A lone tryptophan marks one edge of a largely helical binding site on the target, a spore coat protein from Bacillota. Every complex described here is modelled, so every binding outcome is a prediction rather than a measurement.

Target: MPTSNKINDQILTGVMLNEHKFVASMLTNSILEAADERLRRDYQNMLNACLGHQKQIFDFMAQKGWYQPTTASQQEISQAQRMLSQMQLQTP

Starting minibinder: MALEFDFENFTLDPDDRGSLGRLFLGLLYRDLMVFVELRRNSDDPDLIRSFRDFIRSMYRDFRAFVRDDELDDPDVAAVIREVERVLAEA

This is the structural model for those sequences.
């Protein structure tokens, strides 16, 4: 459906952003637990890469106006669902 | 070739660099799957172009991260091959 592509694009991009945020948080916790200095450095290097990748996604979402809510997620989810229902569904 | 990866149940092993490489591999593969879906279905050519550039960035950082002895892992080899195949397509 043509009009669903924009909402599908936003949802997919948002999922990707959230996965990179989750991985960055996991790496941070692992750095705090790492006693081996070489492994700790490997974790820090990957964290730096992950933060760069997350910024790329974040900047693109910001340019599109696709901000991810942090505190009003249920209201934003409901609004996204209403956006999907505003699409004129093609009859079969 | 479908890789199963569950970030919510994934645990980094502080004694095993391999688990860190598998996390990066999982991210790369899932981002590749998003790109393929967008390329197939999106009508926004600027978005598709931005995602292609993003996948190239992820792949270059992954290749700089992965060690030579990790390339023997069949999952690593399969994802590398798939990334290169997808990026070679228009």
């Amino acid at each position: 459906m043509p009009t669903s592509n924009k909402i599908n694009d936003q949802i997919l991009t948002g999922v990707m952003l959230n996965e990179h945020k989750f991985v960055a948080s996991m790496l941070t916790n692992s750095i705090l637990e790492a006693a081996d200095e070489r492994l700790r450095r490997d974790y820090q290097n990957m964290l730096n890469a992950c933060l760069g990748h997350q910024k790329q996604i974040f900047d693109f979402m910001a340019q599109k106006g696709w901000y991810q809510p942090t505190t009003a997620s249920q209201q934003e989810i409901s609004q996204a669902q209403r956006m999907l229902s505003q699409m004129q569904l093609q009859t079969p | 070739m479908a890789l199963e990866f569950d970030f919510e149940n994934f645990t980094l092993d502080p004694d095993d660099r391999g688990s860190l490489g598998r996390l990066f591999l999982g991210l790369l593969y899932r981002d590749l799957m998003v790109f393929v879906e967008l390329r197939r279905n999106s009508d926004d050519p600027d978005l598709i172009r931005s995602f292609r550039d993003f996948i190239r960035s992820m792949y270059r950082d992954f290749r700089a991260f992965v060690r030579d002895d990790e390339l023997d892992d069949p999952d690593v080899a399969a994802v590398i091959r798939e990334v290169e195949r997808v990026l070679a397509e228009a």

Each trial makes substitutions in the incumbent, the best binder so far.

Q: The binder's Leu12 lies in a loop against target Met26, Leu27 and Ser30. If I put asparagine in its place, does predicted binding go down?

A: No, it holds steady, and the incumbent stays. Asn12 hydrogen-bonds to target Ser30, perhaps offsetting the lost packing.

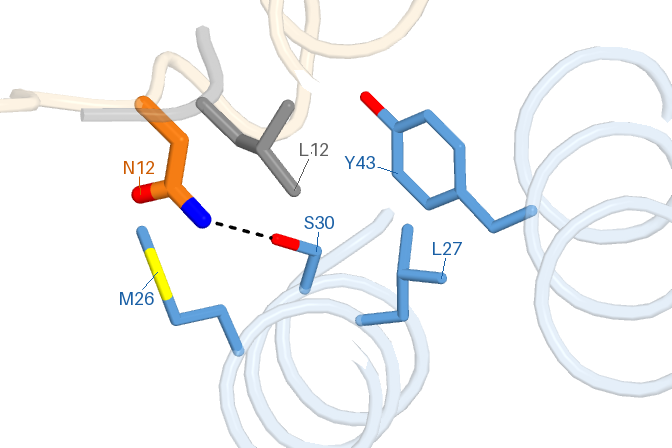
Asparagine (orange) in place of Leu12 (gray), with target Met26, Leu27, Ser30 and Tyr43 (blue). Throughout, dashed lines are the polar contacts of just the one model drawn; the text goes by what most predictions agree on, which may be fewer bonds.

Q: Asp13 hydrogen-bonds through its backbone to target Tyr43, and Ser50 touches target Phe60. Does lysine in place of Asp13, with asparagine in place of Ser50, strengthen or weaken the modelled complex?

A: It does neither, and both are dropped. The contacts persist, as suits a backbone bond needing no particular side chain.

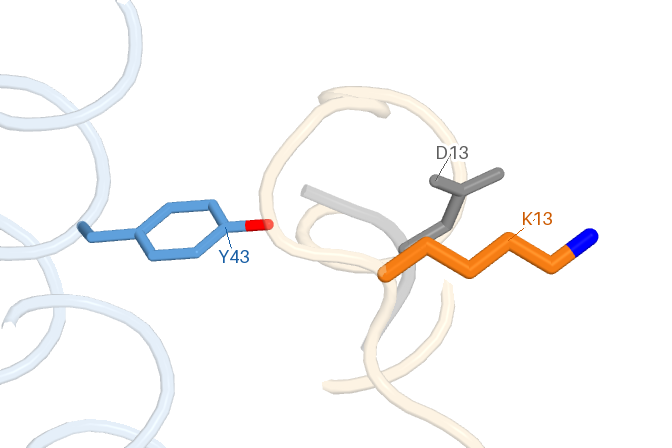
Lysine in place of Asp13, with target Tyr43.

Q: In the first helix, Asp31 touches target Met16 and hydrogen-bonds to His20, while Glu37 touches target Leu12. In the second, Leu47 meets target Asp9, Phe60 and Trp66. Do proline, aspartate and phenylalanine in their respective places improve predicted binding?

A: No, they make it worse and are discarded. The binder shifts: Pro31 loses the hydrogen bond, Asp37 nears the like-charged target Asp9, and Phe47 meets target Phe60 and Lys64. Proline may also strain the helix, but no cause is isolated.

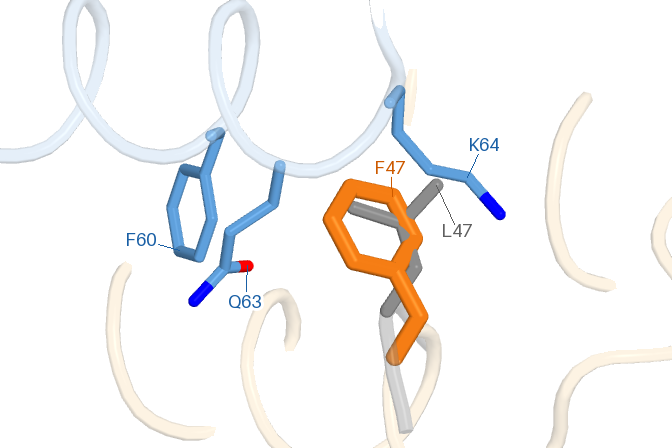
Phenylalanine in place of Leu47, poses overlaid, with target Phe60, Gln63 and Lys64.

Q: Phe7, in a loop, rests on target Glu19, Phe22 and Val23. On the second helix, Met58 touches target His20 and His53, and Asp61 hydrogen-bonds to that same His53. Classify the variant with lysine, histidine and leucine in their respective places as affinity-enhancing, affinity-reducing or neutral in the model.

A: Strongly affinity-reducing, so it is set aside. No reliable binding arrangement emerges, leaving no contacts to explain the loss.

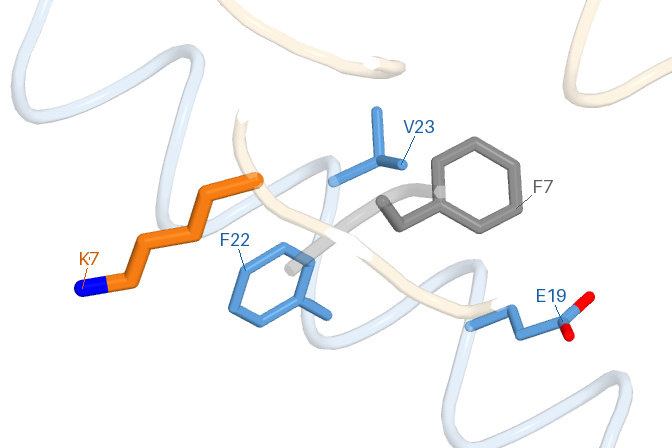
Lysine in place of Phe7, laid onto the earlier pose, with target Glu19, Phe22 and Val23.

Q: Phe54, on the second helix, contacts target Met16, His53, Gln56 and Ile57. May I ask whether leucine in its place is predicted to bind less or more avidly?

A: More avidly, and this becomes the incumbent. Leu54 keeps those partners except Met16, and binder Ser57 gains a hydrogen bond to target His53. The smaller hydrophobe probably lets the helix settle better.

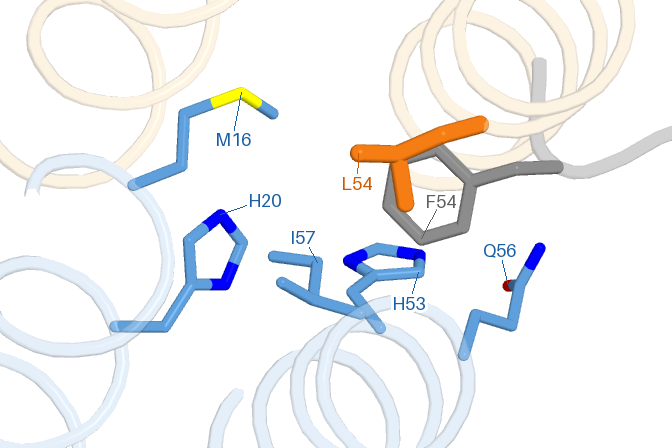
Leucine in place of Phe54, with target Met16, His53, Gln56 and Ile57.

Q: Arg30 forms a salt bridge with target Glu19, Leu47 meets target Asp9, Phe60 and Trp66, and Leu54 meets target His53, Gln56 and Ile57. With lysine, tyrosine and threonine in their respective places, does computed binding go down?

A: Yes, it drops steeply, and the incumbent stays. Tyr47 adds hydrogen bonds to target Asp9 and Thr13, but Lys30 loses the bridge and Thr54 retains only target Ile57. The losses apparently outweigh the gains.

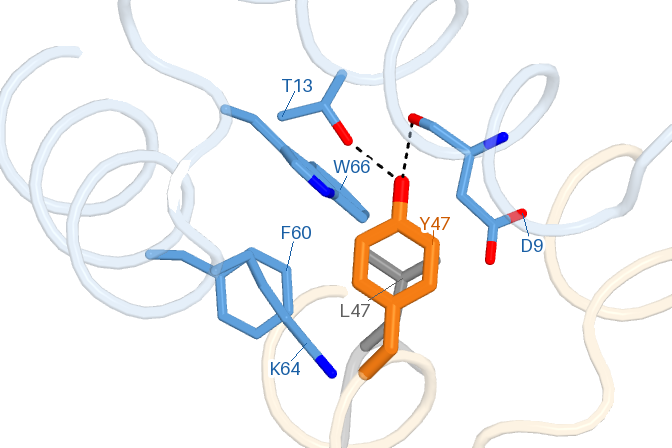
Tyrosine in place of Leu47, with target Asp9, Thr13, Phe60 and Trp66.

Q: Leu3 grazes target Leu89, binder Leu12 touches target Met26, Leu27, Ser30 and Tyr43, and Glu37 touches the target's own Leu12. Do methionine, isoleucine and aspartate in their respective places strengthen or weaken the predicted complex?

A: They do neither, and none is kept. Met3 has no lasting partner, Ile12 keeps only target Met26, and Asp37 hardly reaches the target, suggesting that the lost packing is dispensable.

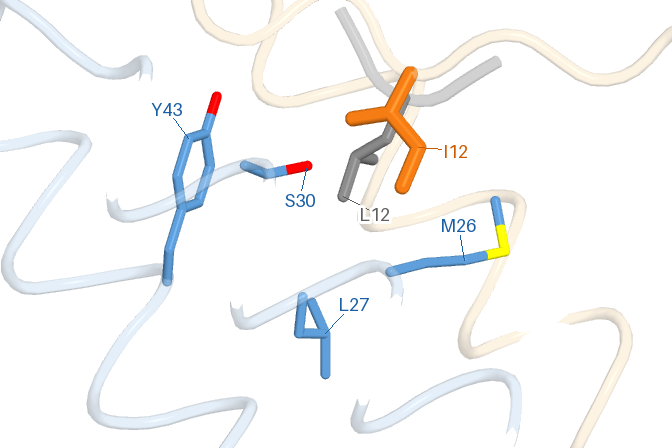
Isoleucine in place of Leu12, with target Met26, Leu27, Ser30 and Tyr43.

Q: Met1 brushes the target's tail, and Pro14, in a loop, touches target Glu33. Does asparagine in place of Met1, with valine in place of Pro14, improve predicted binding?

A: No, it is roughly neutral and is dropped. Asn1 makes no stable contact. Val14 adds target Ser30 and a backbone bond to Tyr43, but losses elsewhere may cancel these.

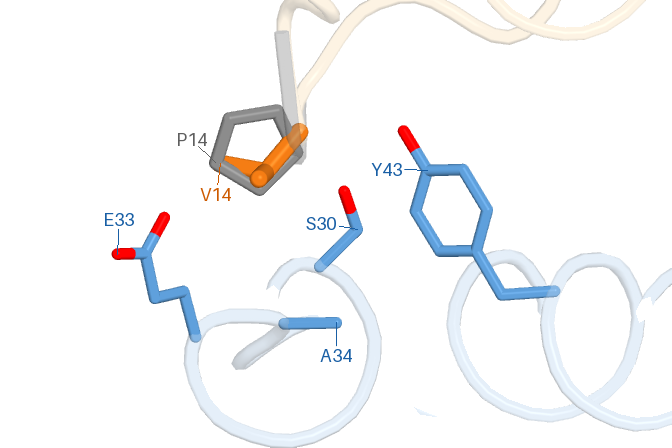
Valine in place of Pro14, with target Ser30, Glu33 and Tyr43.

Q: Glu8 and Ala78 have no regular target partners, while Leu20, on the first helix, meets target Asp42, Tyr43 and Met46. How does the model classify alanine in place of Glu8, isoleucine in place of Leu20 and serine in place of Ala78?

A: Neutral, so the incumbent stands. Ile20 lies against target Leu27 and Tyr43, apparently an even trade, Ala8 skims target Phe22, and Ser78 remains uninvolved.

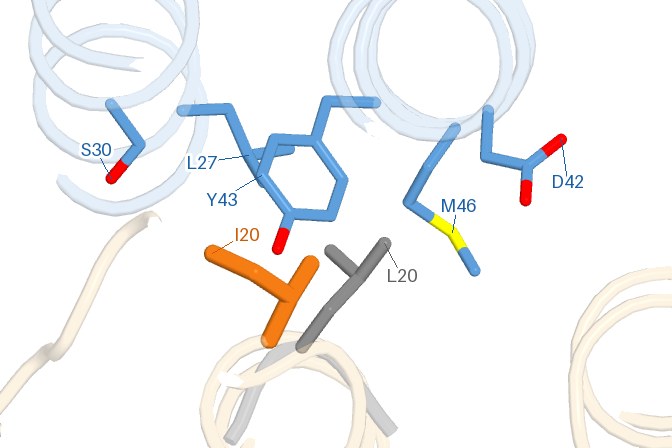
Isoleucine in place of Leu20, with target Leu27, Asp42, Tyr43 and Met46.

Q: Phe10, in a loop, rests on target Met26. Is tyrosine in its place expected to bind less or more avidly?

A: About equally avidly, and it is not adopted. The ring keeps its contact, and the hydroxyl finds no target partner.

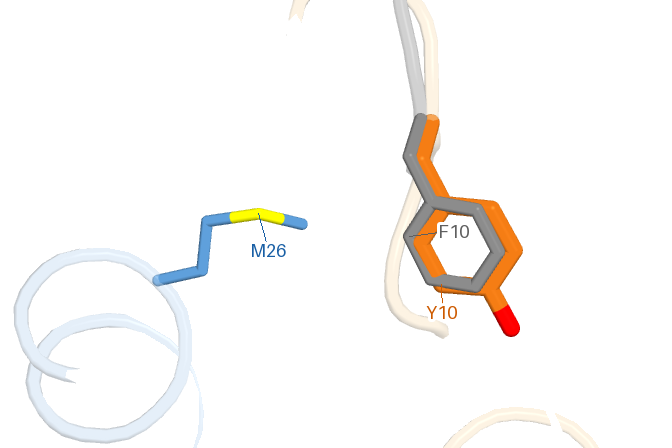
Tyrosine in place of Phe10, with target Met26.

Q: Ser57, on the second helix, hydrogen-bonds to target His53. If I put threonine in its place, does predicted binding go down?

A: No, it holds steady, and serine stays. Thr57 only brushes target His53 and Gln56, so that bond seems expendable.

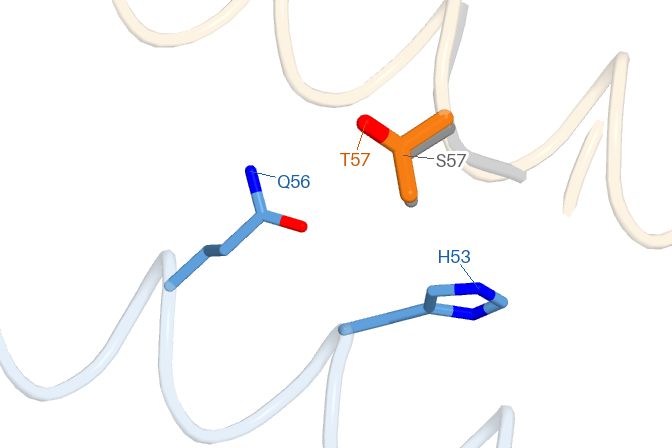
Threonine in place of Ser57, with target His53 and Gln56.

Q: Binder Leu12 touches target Met26, Leu27, Ser30 and Tyr43, Phe35 has no consistent target contact, and Ser50 touches target Phe60. Do asparagine, tyrosine and threonine in their respective places strengthen or weaken the modelled complex?

A: They strengthen it, and all enter the incumbent. Asn12 hydrogen-bonds to the backbone of target Glu33 and Ala35, Thr50 keeps target Phe60, and Tyr35 stays off the interface. Asparagine alone was neutral earlier, so the gain may depend on its companions or on Leu54.

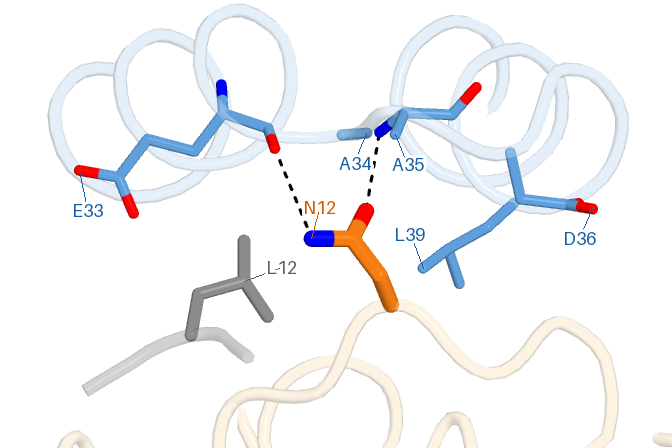
Asparagine in place of Leu12, poses overlaid, with target Glu33, Ala35 and Asp36.

Q: Phe24, on the first helix, touches target Ala49, and Ser57 bonds to target His53. Does tyrosine in place of Phe24, with threonine in place of Ser57, improve computed binding?

A: No, it is roughly neutral, and neither is kept. Tyr24 meets target Met46 and hydrogen-bonds to His53 while Thr57 loses its bond, plausibly a fair exchange.

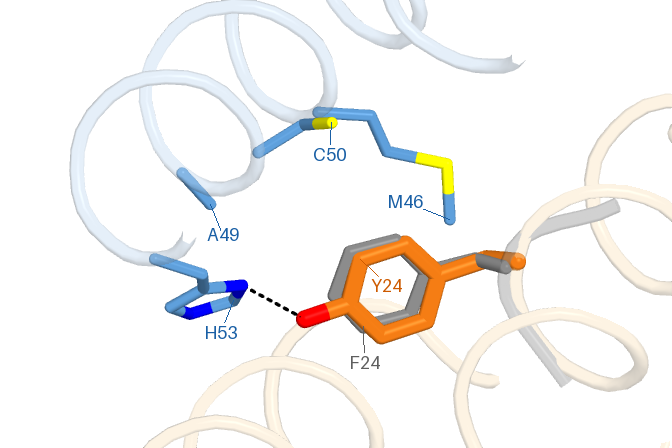
Tyrosine in place of Phe24, with target Met46, Ala49 and His53.

Q: Phe10 now touches target Ser30, Glu33 and Tyr43, while Arg22, on the first helix, has no steady target partner. Classify the predicted effect of tyrosine in place of Phe10 with glutamate in place of Arg22.

A: Affinity-enhancing, and both join the incumbent. The binder repositions, Tyr10 rests on target Glu33, and Thr11 pairs backbone to backbone with target Glu33, Ala35 and Asp36. This pairing may explain the gain, though neither substitution earns sole credit: Glu22 stays clear of the target, and tyrosine alone was neutral earlier.

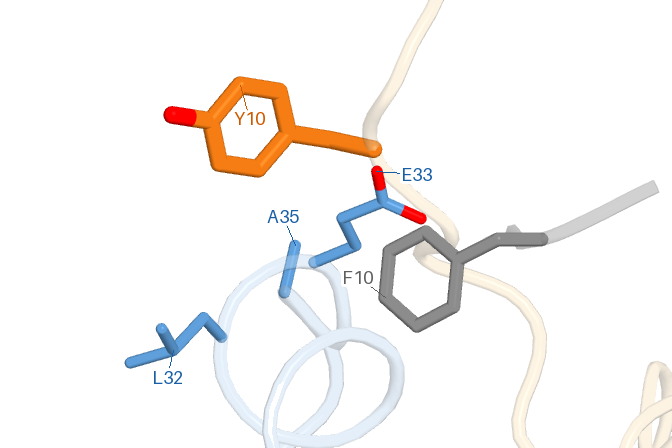
Tyrosine in place of Phe10, poses overlaid, with target Leu32, Glu33 and Ala35.

Q: Asp16, in a loop, skims target Leu39 and Tyr43, and Arg30 bridges to target Glu19. With phenylalanine in place of Asp16 and alanine in place of Arg30, is the variant predicted to bind less or more avidly?

A: Less avidly, so it is discarded. Phe16 nestles against target Ser30, Leu39 and Tyr43, but the salt bridge and Thr11's backbone pairing vanish. Either loss could be responsible.

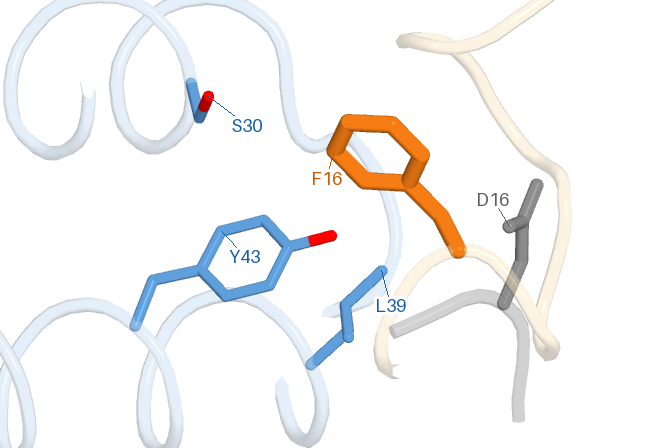
Phenylalanine in place of Asp16, with target Ser30, Leu39 and Tyr43.

Q: Arg67, in a loop after the second helix, forms a salt bridge with target Asp42. If I put proline in its place, does modelled binding go down?

A: Yes, it drops, and arginine stays. Pro67 loses contact, and backbone bonds to target Asp36 and Tyr43 disappear elsewhere. The missing charge pair is a likely cause, though proline may also reshape the loop.

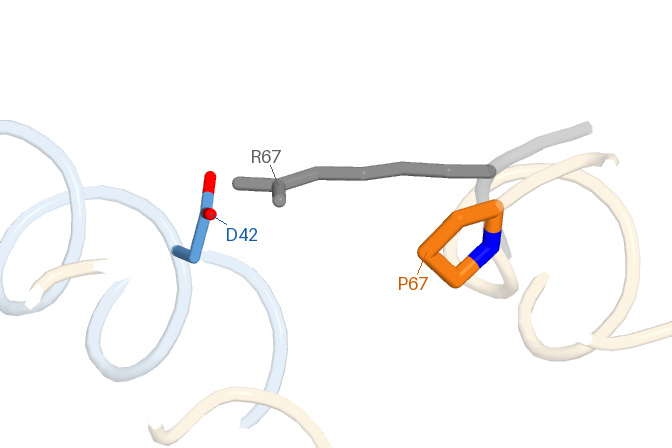
Proline in place of Arg67, with target Asp42.

Q: Thr11 pairs with the target's backbone and touches its Leu39, Asn12 touches target Ala35, and Phe24 meets target Met46 and Ala49. Do alanine, arginine and arginine in their respective places strengthen or weaken the predicted complex?

A: They weaken it, and the incumbent stays. The binder shifts, Ala11 and Arg12 lose their hold, and Arg24 keeps only target Met46. Disrupted loop pairing is a plausible reason, as is a charge on a hydrophobic patch.

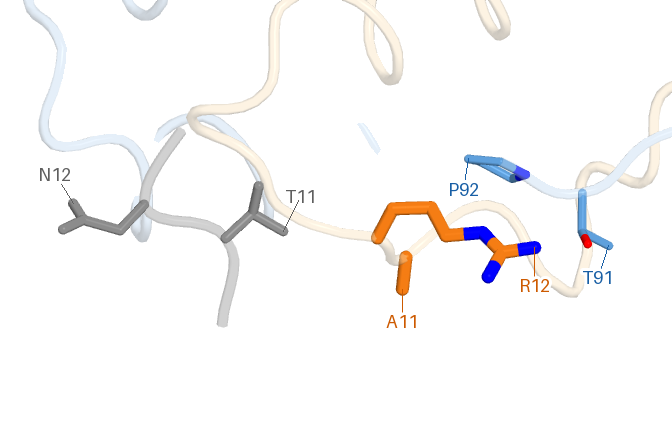
Alanine and arginine in place of Thr11 and Asn12, poses overlaid, with target Thr91 and Pro92.

The best design carries Tyr10, Asn12, Glu22, Tyr35, Thr50 and Leu54, and is predicted to bind far better than the start.

Final binder: MALEFDFENYTNDPDDRGSLGELFLGLLYRDLMVYVELRRNSDDPDLIRTFRDLIRSMYRDFRAFVRDDELDDPDVAAVIREVERVLAEA

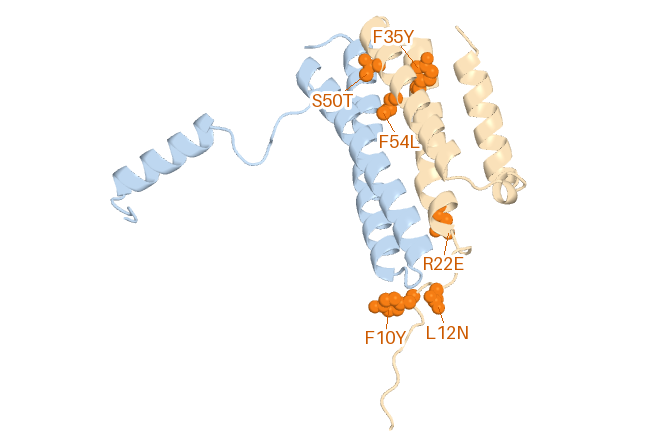
The final complex, target pale blue and binder pale orange, with substituted side chains as orange spheres.

The predictions favor a hydrophobic face against this target's helices: binder Leu20, Leu23, Phe24, Leu27 and Phe65 over the patch around target Val23, Met26 and Met46, and binder Val34, Leu38, Leu47, Phe51 and Met58 along the stretch from target Leu12 and Met16 to His53 and Phe60. At binder position 54, they prefer leucine to phenylalanine.

The favored design adds polar anchors. Binder Arg17 and Arg67 pair with target Asp42, Arg30 with target Glu19, and Asp44 with target Lys64, while binder Asp31 and Asp61 bond to target His20 and His53. Thr11 pairs with the backbone of the target's Glu33 to Asp36 stretch. Of these anchors, only Arg67 is tested alone.

The predictions argue against proline at position 67 and, less certainly because several substitutions came together, against proline in the first helix, replacing Arg30, a small polar residue at 54, or disturbing the loop around Thr11.